Q: The target is a bacterial ArsR-family transcriptional regulator: MADAQLDALGDANRRQILRLLADGGRSVQEISDALPISRPAVSRHLKLLRGAGLVVEERQGTRRIHRLHDRGVDAVRNYLSELWGEGRS

The starting nanobody is: QLQLVESGGGLVQPGGSLRLSCEASGFTLSDNDNYWYRQAPGKQRELVAFISEYGDTWYADSVKGRFTISRDNAKNTVYLQMNSLRPEDTAIYYCVTYRIRYRRGYEYWGKGTPVTVSS

Folding the sequences together gives this model.
Amino acid sequence: MADAQLDALGDANRRQILRLLADGGRSVQEISDALPISRPAVSRHLKLLRGAGLVVEERQGTRRIHRLHDRGVDAVRNYLSELWGEGRS
Amino acid sequence: QLQLVESGGGLVQPGGSLRLSCEASGFTLSDNDNYWYRQAPGKQRELVAFISEYGDTWYADSVKGRFTISRDNAKNTVYLQMNSLRPEDTAIYYCVTYRIRYRRGYEYWGKGTPVTVSS
């Protein structure tokens, strides 16, 4: 579980997408307008982030809005705690 | 197993048209993002057209207004309609699908279909 989330976080563009989504939900076009990557690249990153459980999407009429999954990083937090637990963090 | 088979390539004169087809077997195309890439001899592969699982499309500037990507879900097939073809469109065209499996992304590539545009 954490391995897929760690792999998904390993790309700078995906981390920038997550930072944008921290401020609220965004469509693919809104993310593409804010980043120097093409719309197909954004769509691909979002699909991987959804597959890893870090992002969810919902339909709002004809738009699809992506936002952070509320508990999306729990597996990563647990993994890091196992490695650096009990006061090492 | 899982296959992408392109067809419809060939030799065409400048100004002509071709329709490329990409039929998938072993999985459903409409659940996935689908792409057409091309690679000319001696050049890097380039993305020319994209259709998302939701039906949103995108085109490279070099083909906008001339190429149209579409999907027929009943036939599990993605198409690239190429109009007003130019010698610069000469390339091998590849159908590509990006799928999520076991929470990770995988690209699946067809073998390609050659397109030659010359007088």

How does it sit, numbering each chain sequentially?

A: All structures and outcomes here are model predictions, untested by experiment. The nanobody's Leu47, Phe50 and Trp58 gather around target Pro40. CDR1 hydrogen-bonds to target Ser43 and Lys47, while CDR3 lies along the same helix from Arg44 to Gly51. Each mutant is compared with the best design so far, the parent.

Q: What about methionine in place of Trp58 and tyrosine in place of Arg103? Trp58 touches target Pro40; Arg103 touches target Met1 and Gly51.

A: This mutant scores far below the parent, with no reliable pose. Either edit could be responsible.

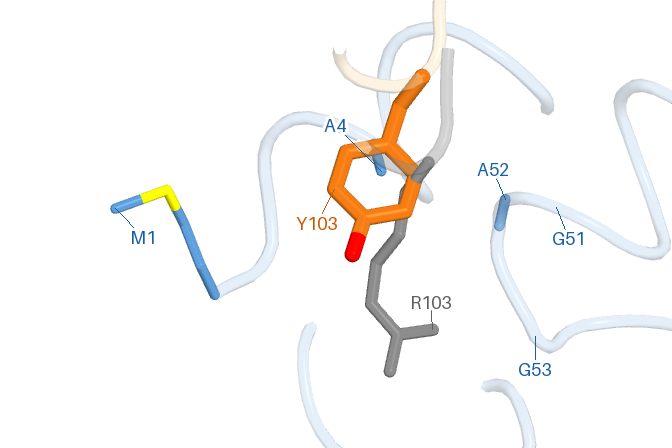
Tyrosine in place of Arg103 near target Met1 and Gly51, with the old side chain gray, the new orange and the target blue. These views use one predicted model apiece and draw its polar contacts as dashes; only those that persist from model to model count as bonds in the text.

Q: And tyrosine in place of Arg104, with glutamate in place of Gly105? In CDR3, Arg104 salt-bridges target Asp7 and Gly105 grazes target Leu48.

A: It scores about level. Tyr104 finds no steady partner, but Glu105 pairs with target Arg44 and Arg103 with target Asp3, perhaps offsetting the loss.

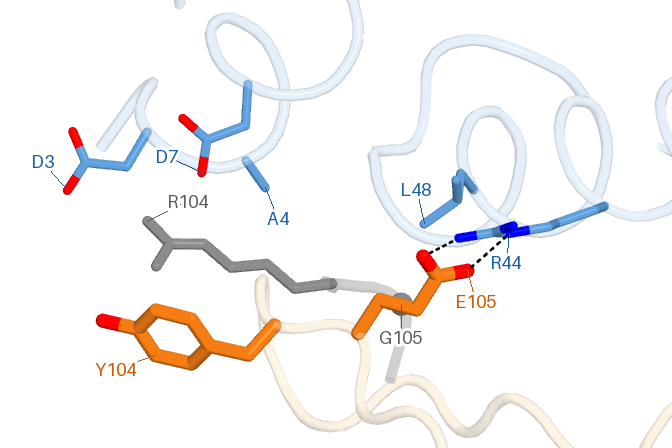
Tyrosine in place of Arg104 and glutamate in place of Gly105, near target Asp7 and Arg44.

Q: Phenylalanine in place of Tyr54, which rests on target Arg64, plus tyrosine in place of Arg103, by target Met1 and Gly51?

A: Again roughly level. Phe54 meets target Arg50, Glu57 and Arg64, and Tyr103 meets target Ala4. Since Tyr103 is tolerated here, losing Trp58 probably explains the earlier drop.

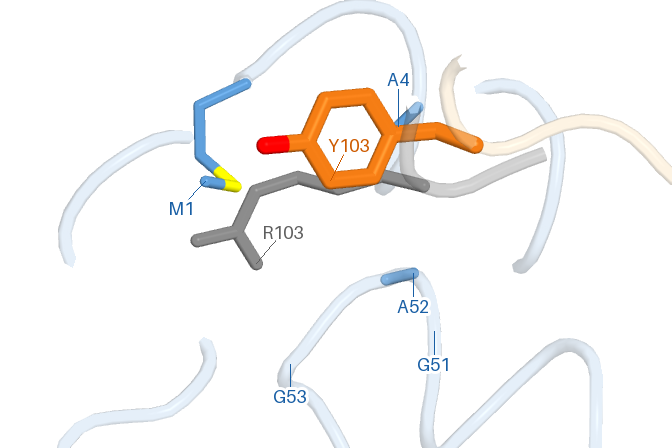
Tyrosine in place of Arg103, near target Met1 and Ala4.

Q: Leucine in place of Ser52 and tyrosine in place of Gly105? The originals only brush target Ser43 and Leu48, respectively.

A: That scores far below the parent and cannot be placed confidently. One or both larger side chains may crowd the helix.

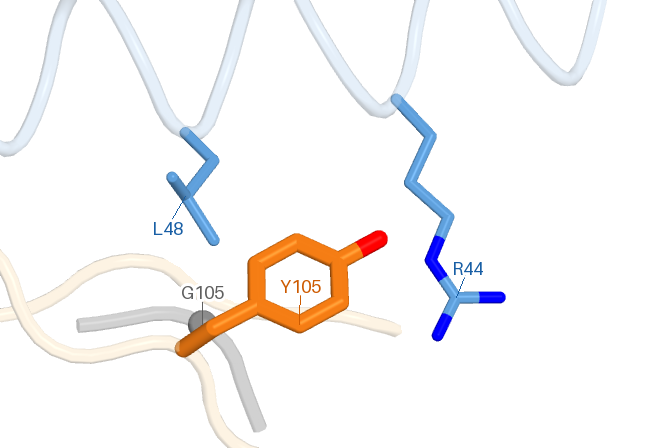
Tyrosine in place of Gly105, overlaid on the parent's pose near target Arg44 and Leu48.

Q: Asp33 hydrogen-bonds to target Ser43, and Arg104 pairs with target Asp7. What of leucine in place of Asp33 and histidine in place of Arg104?

A: The pair scores far below, leaving the pose uncertain. Arg104 has proved replaceable, so suspicion falls on leucine, whose side chain cannot hydrogen-bond.

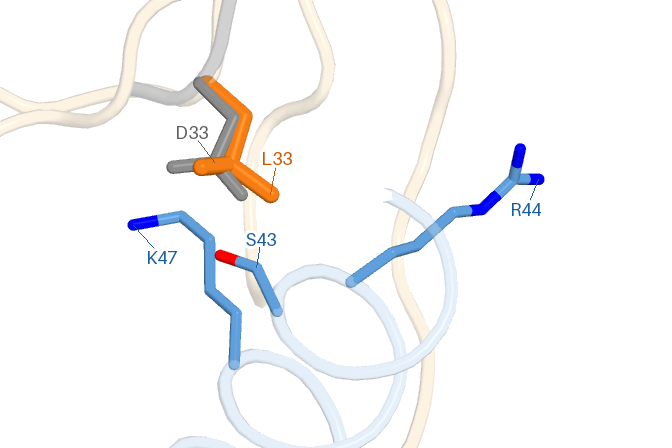
Leucine in place of Asp33, overlaid on the parent's pose near target Ser43.

Q: Leucine in place of Ser52, tyrosine in place of Glu53 and isoleucine in place of Glu107? Ser52 skims target Ser43; Glu53 salt-bridges target Lys47 and Arg50, and Glu107 target Arg44.

A: This scores far below the parent, without a dependable pose. Removing two acids facing a basic helix may hurt, as may Leu52.

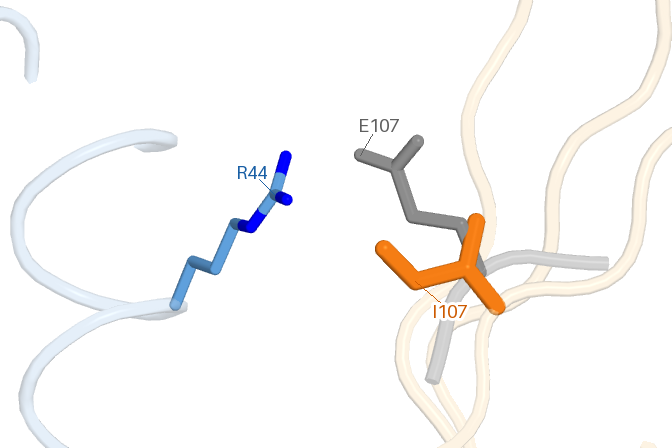
Isoleucine in place of Glu107, overlaid on the parent's pose near target Arg44.

Q: In CDR1, serine in place of both Asn32, which grazes target Lys47, and Asp33, bonded to target Ser43?

A: It scores far below, and no clear pose emerges. Serine may lack the reach or charge of Asp33, though the edits aren't separated.

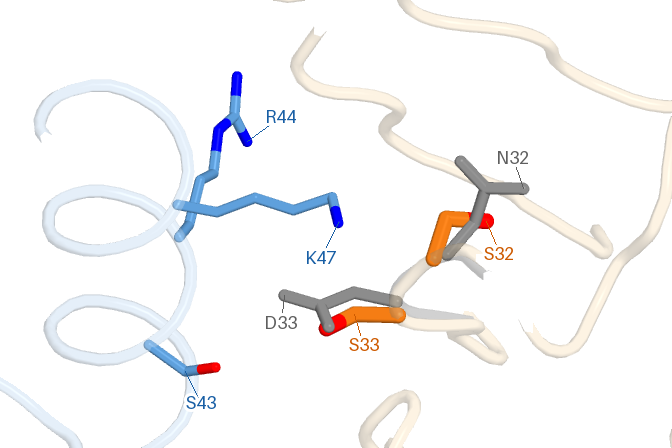
Serine in place of Asn32 and Asp33, overlaid on the parent's pose near target Ser43 and Lys47.

Q: Histidine in place of Tyr35, phenylalanine in place of Ile100 and glutamate in place of Arg104? On the target, Tyr35 brushes Pro40 and Arg44, Ile100 lies against Lys47, Leu48 and Gly51, and Arg104 pairs with Asp7.

A: Together they score far below the parent, with placement uncertain. Phenylalanine might be too bulky, or glutamate might repel target Asp7.

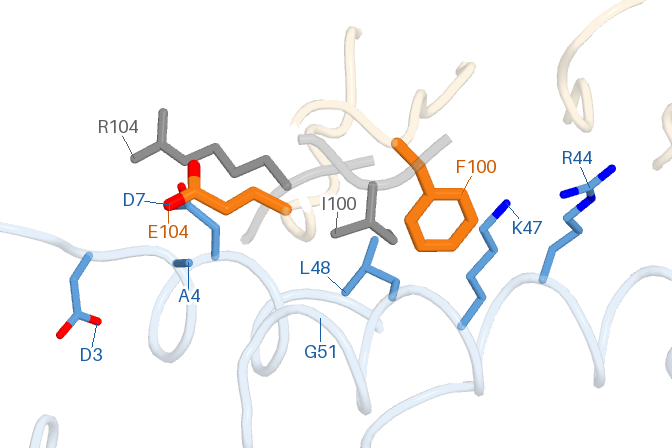
Phenylalanine in place of Ile100 and glutamate in place of Arg104, near target Leu48 and Asp7.

Q: In CDR2, tyrosine in place of Phe50, which covers target Pro40 and Ser43, and threonine in place of Tyr54, against target Arg64?

A: That scores below the parent and lacks a trustworthy pose. Burying a hydroxyl or losing a ring could each cost something.

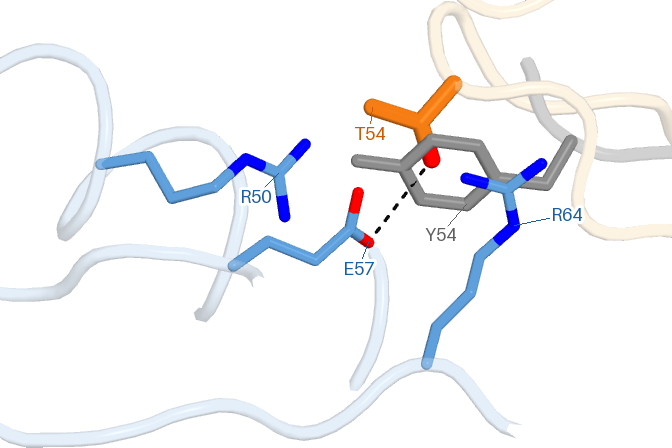
Threonine in place of Tyr54, near target Arg50, Glu57 and Arg64.

Q: Histidine in place of Asn32, threonine in place of Asp33 and glutamine in place of Glu107? Their respective target partners are Lys47 (marginally), Ser43 and Arg44.

A: The mutant scores far below, with no settled pose. Every mutant replacing Asp33 drops sharply, suggesting it matters, although it never changes alone.

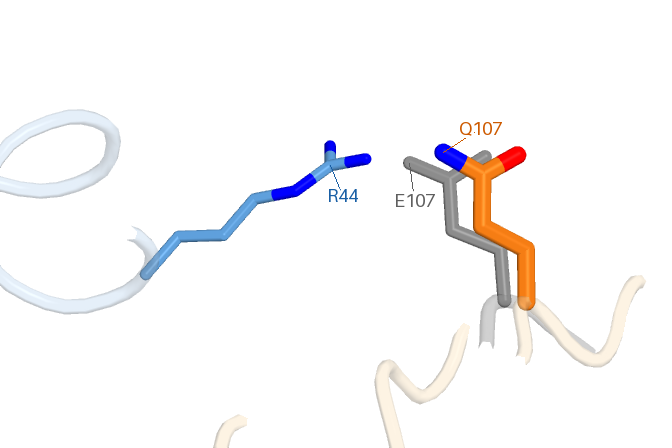
Glutamine in place of Glu107, overlaid on the parent's pose near target Arg44.

Q: Valine in place of Ile100, tyrosine in place of Arg104 and glutamate in place of Gly105? On the target, Ile100 touches Lys47, Leu48 and Gly51, Arg104 pairs with Asp7, and Gly105 skims Leu48.

A: This scores above the parent and replaces it. Val100 keeps target Lys47 and Leu48, Glu105 leans on that leucine, and Tyr104 has no stable contact. The latter two edits were neutral together, so valine probably tips the balance, perhaps by fitting more easily.

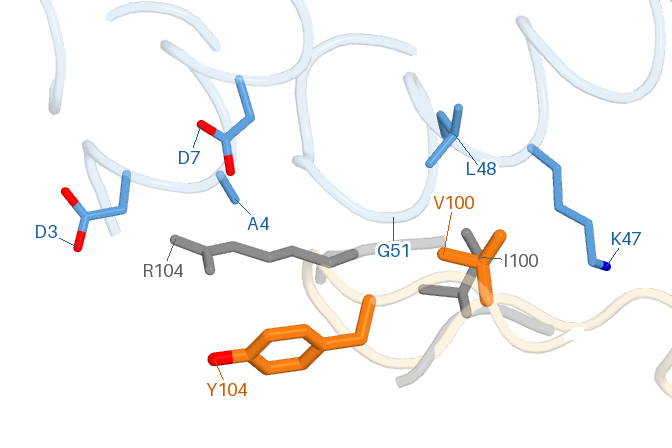
Valine in place of Ile100 and tyrosine in place of Arg104, near target Lys47, Leu48 and Asp7.

Q: Aspartate in place of Tyr54 and glutamate in place of Arg103? Tyr54 now contacts target Arg50, Glu57 and Arg64; Arg103 touches target Ala4 and salt-bridges Asp3 and Asp7.

A: It scores below the parent. Asp54 pairs with target Arg64, but Glu103 keeps only target Ala4. Lost ring packing or repulsion between acids may outweigh the gain.

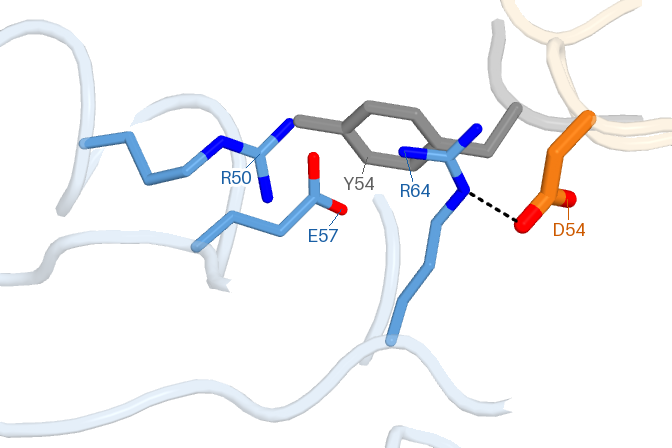
Aspartate in place of Tyr54, near target Arg50, Glu57 and Arg64.

Q: Phenylalanine in place of Tyr98, which lies on target Arg44 and Lys47, and glycine in place of Arg103, paired with target Asp3 and Asp7?

A: Scoring above the parent, this becomes the new one. Phe98 stays on target Arg44, and Gly103 forms a backbone-to-backbone hydrogen bond with target Gly51. Glycine's flexibility may permit that approach, though either edit could contribute.

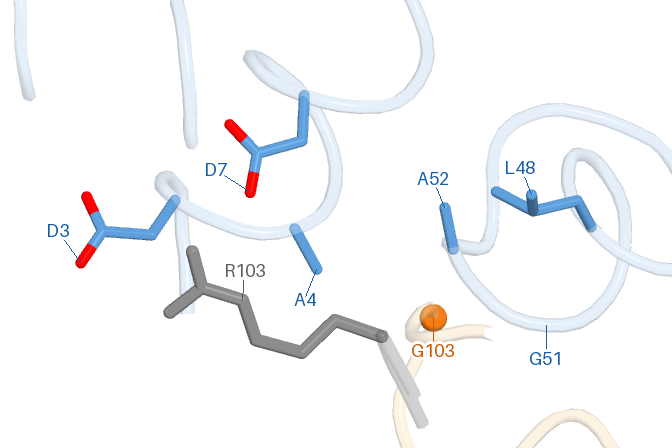
Glycine in place of Arg103, near target Asp3, Asp7 and Gly51.

Q: What about reverting to arginine in place of Tyr104 and glycine in place of Glu105? Tyr104 now touches target Ala4, and Glu105 target Arg44 and Leu48.

A: The two designs score alike, so the parent stays. Arg104 regains target Asp7 while Gly105 gives up target Arg44, plausibly an even trade of salt bridges.

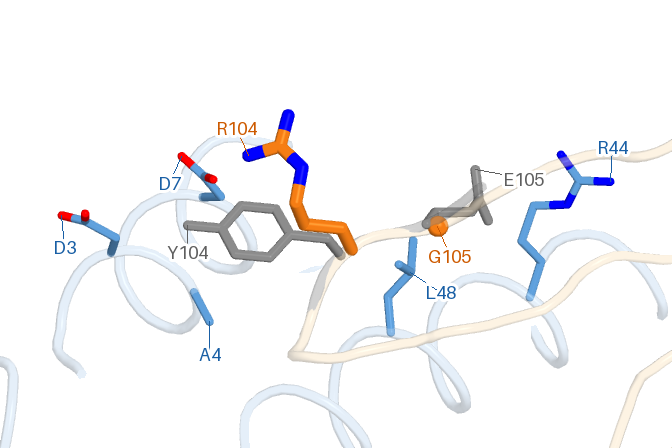
Arginine in place of Tyr104 and glycine in place of Glu105, near target Asp7 and Arg44.

Q: Glycine in place of Asp56, which grazes target Arg39, and histidine in place of Phe98, on target Arg44?

A: That scores far below, with no convincing pose. The more polar histidine may pack poorly, or glycine may loosen CDR2.

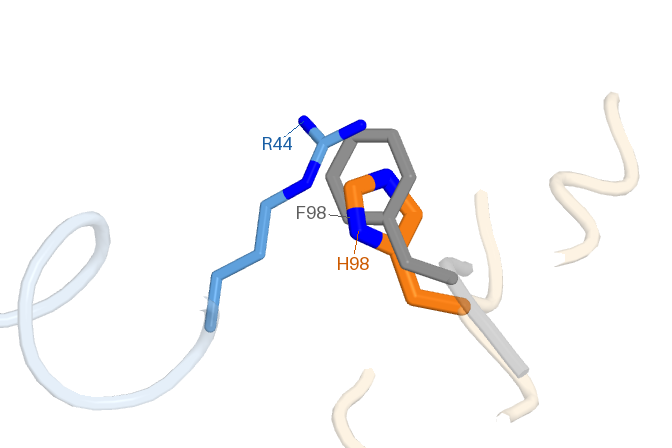
Histidine in place of Phe98, near target Arg44.

Q: Aspartate in place of both Glu53 and Glu107, which salt-bridge target Lys47 and Arg44, respectively?

A: It scores about even, and the parent stays. Both shorter acids lose their bridges, but binder Asp56 gains one with target Arg39, possibly compensating.

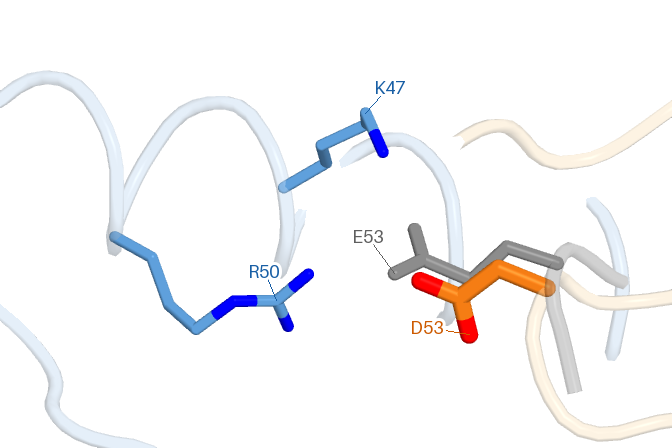
Aspartate in place of Glu53, near target Lys47 and Arg50.

Q: Phenylalanine in place of Tyr35, now hydrogen-bonded to target Pro40's backbone, and glycine in place of Tyr102, which brushes target Ala4 and Gly51?

A: This mutant scores above the parent and succeeds it. Both new residues make only glancing contact, which doesn't explain the gain. It may be indirect: Glu53 regains target Arg50, and Tyr104 hydrogen-bonds to target Asp7.

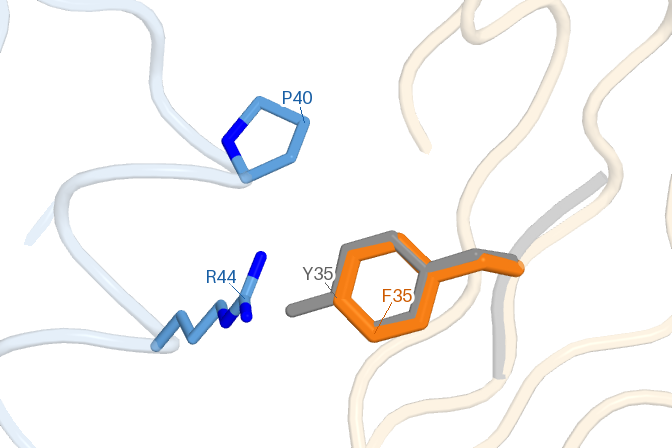
Phenylalanine in place of Tyr35, near target Pro40 and Arg44.

Q: Alanine in place of Thr57, whose backbone bonds to target Arg39, and aspartate in place of Glu105, against target Arg44 and Leu48?

A: It scores far below the parent. Asp105 retains the salt bridge to target Arg44 but no longer packs against it, while Ala57 and Trp58 largely lose target Arg39. Either loss might account for it.

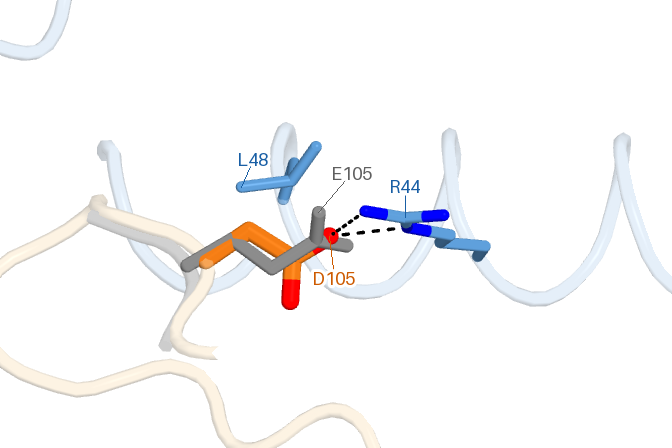
Aspartate in place of Glu105, near target Arg44 and Leu48.

Q: Which design comes out best?

A: The one carrying Phe35, Phe98, Val100, Gly102, Gly103, Tyr104 and Glu105: QLQLVESGGGLVQPGGSLRLSCEASGFTLSDNDNFWYRQAPGKQRELVAFISEYGDTWYADSVKGRFTISRDNAKNTVYLQMNSLRPEDTAIYYCVTFRVRGGYEYEYWGKGTPVTVSS

It scores far above the start, with a moderately confident predicted interface.

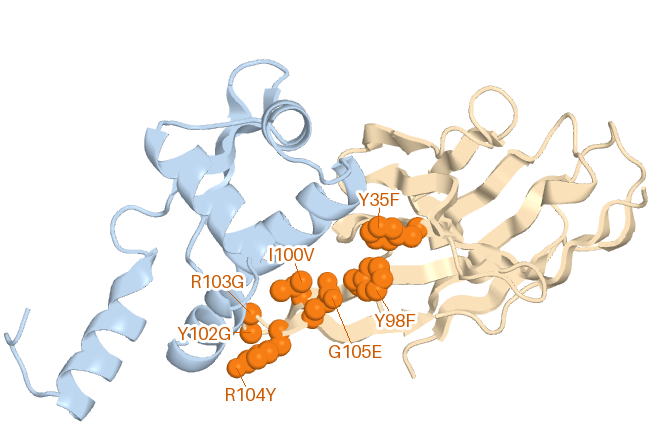
The final complex, with the target pale blue, the binder pale orange and side chains differing from the start as orange spheres.

Q: What does this target want from a binder?

A: The predictions favor hydrophobic packing around target Pro40, from binder Leu47, Phe50 and Trp58, with further rings at binder positions 54 and 98 against target Arg64 and Arg44. They favor acids along the basic helix, apparently Asp33 above all, while individual salt bridges can be traded. In CDR3 they favor compact Val100 against target Lys47 and Leu48, and glycines at 102 and 103, with the backbone reaching target Gly51.

Judging from combined edits, they disfavor extra bulk at binder positions 52 and 100, acids at 103 or 104 facing the target's aspartates, loss of the ring at 54 or 58, and shortening Thr57 and Glu105 together.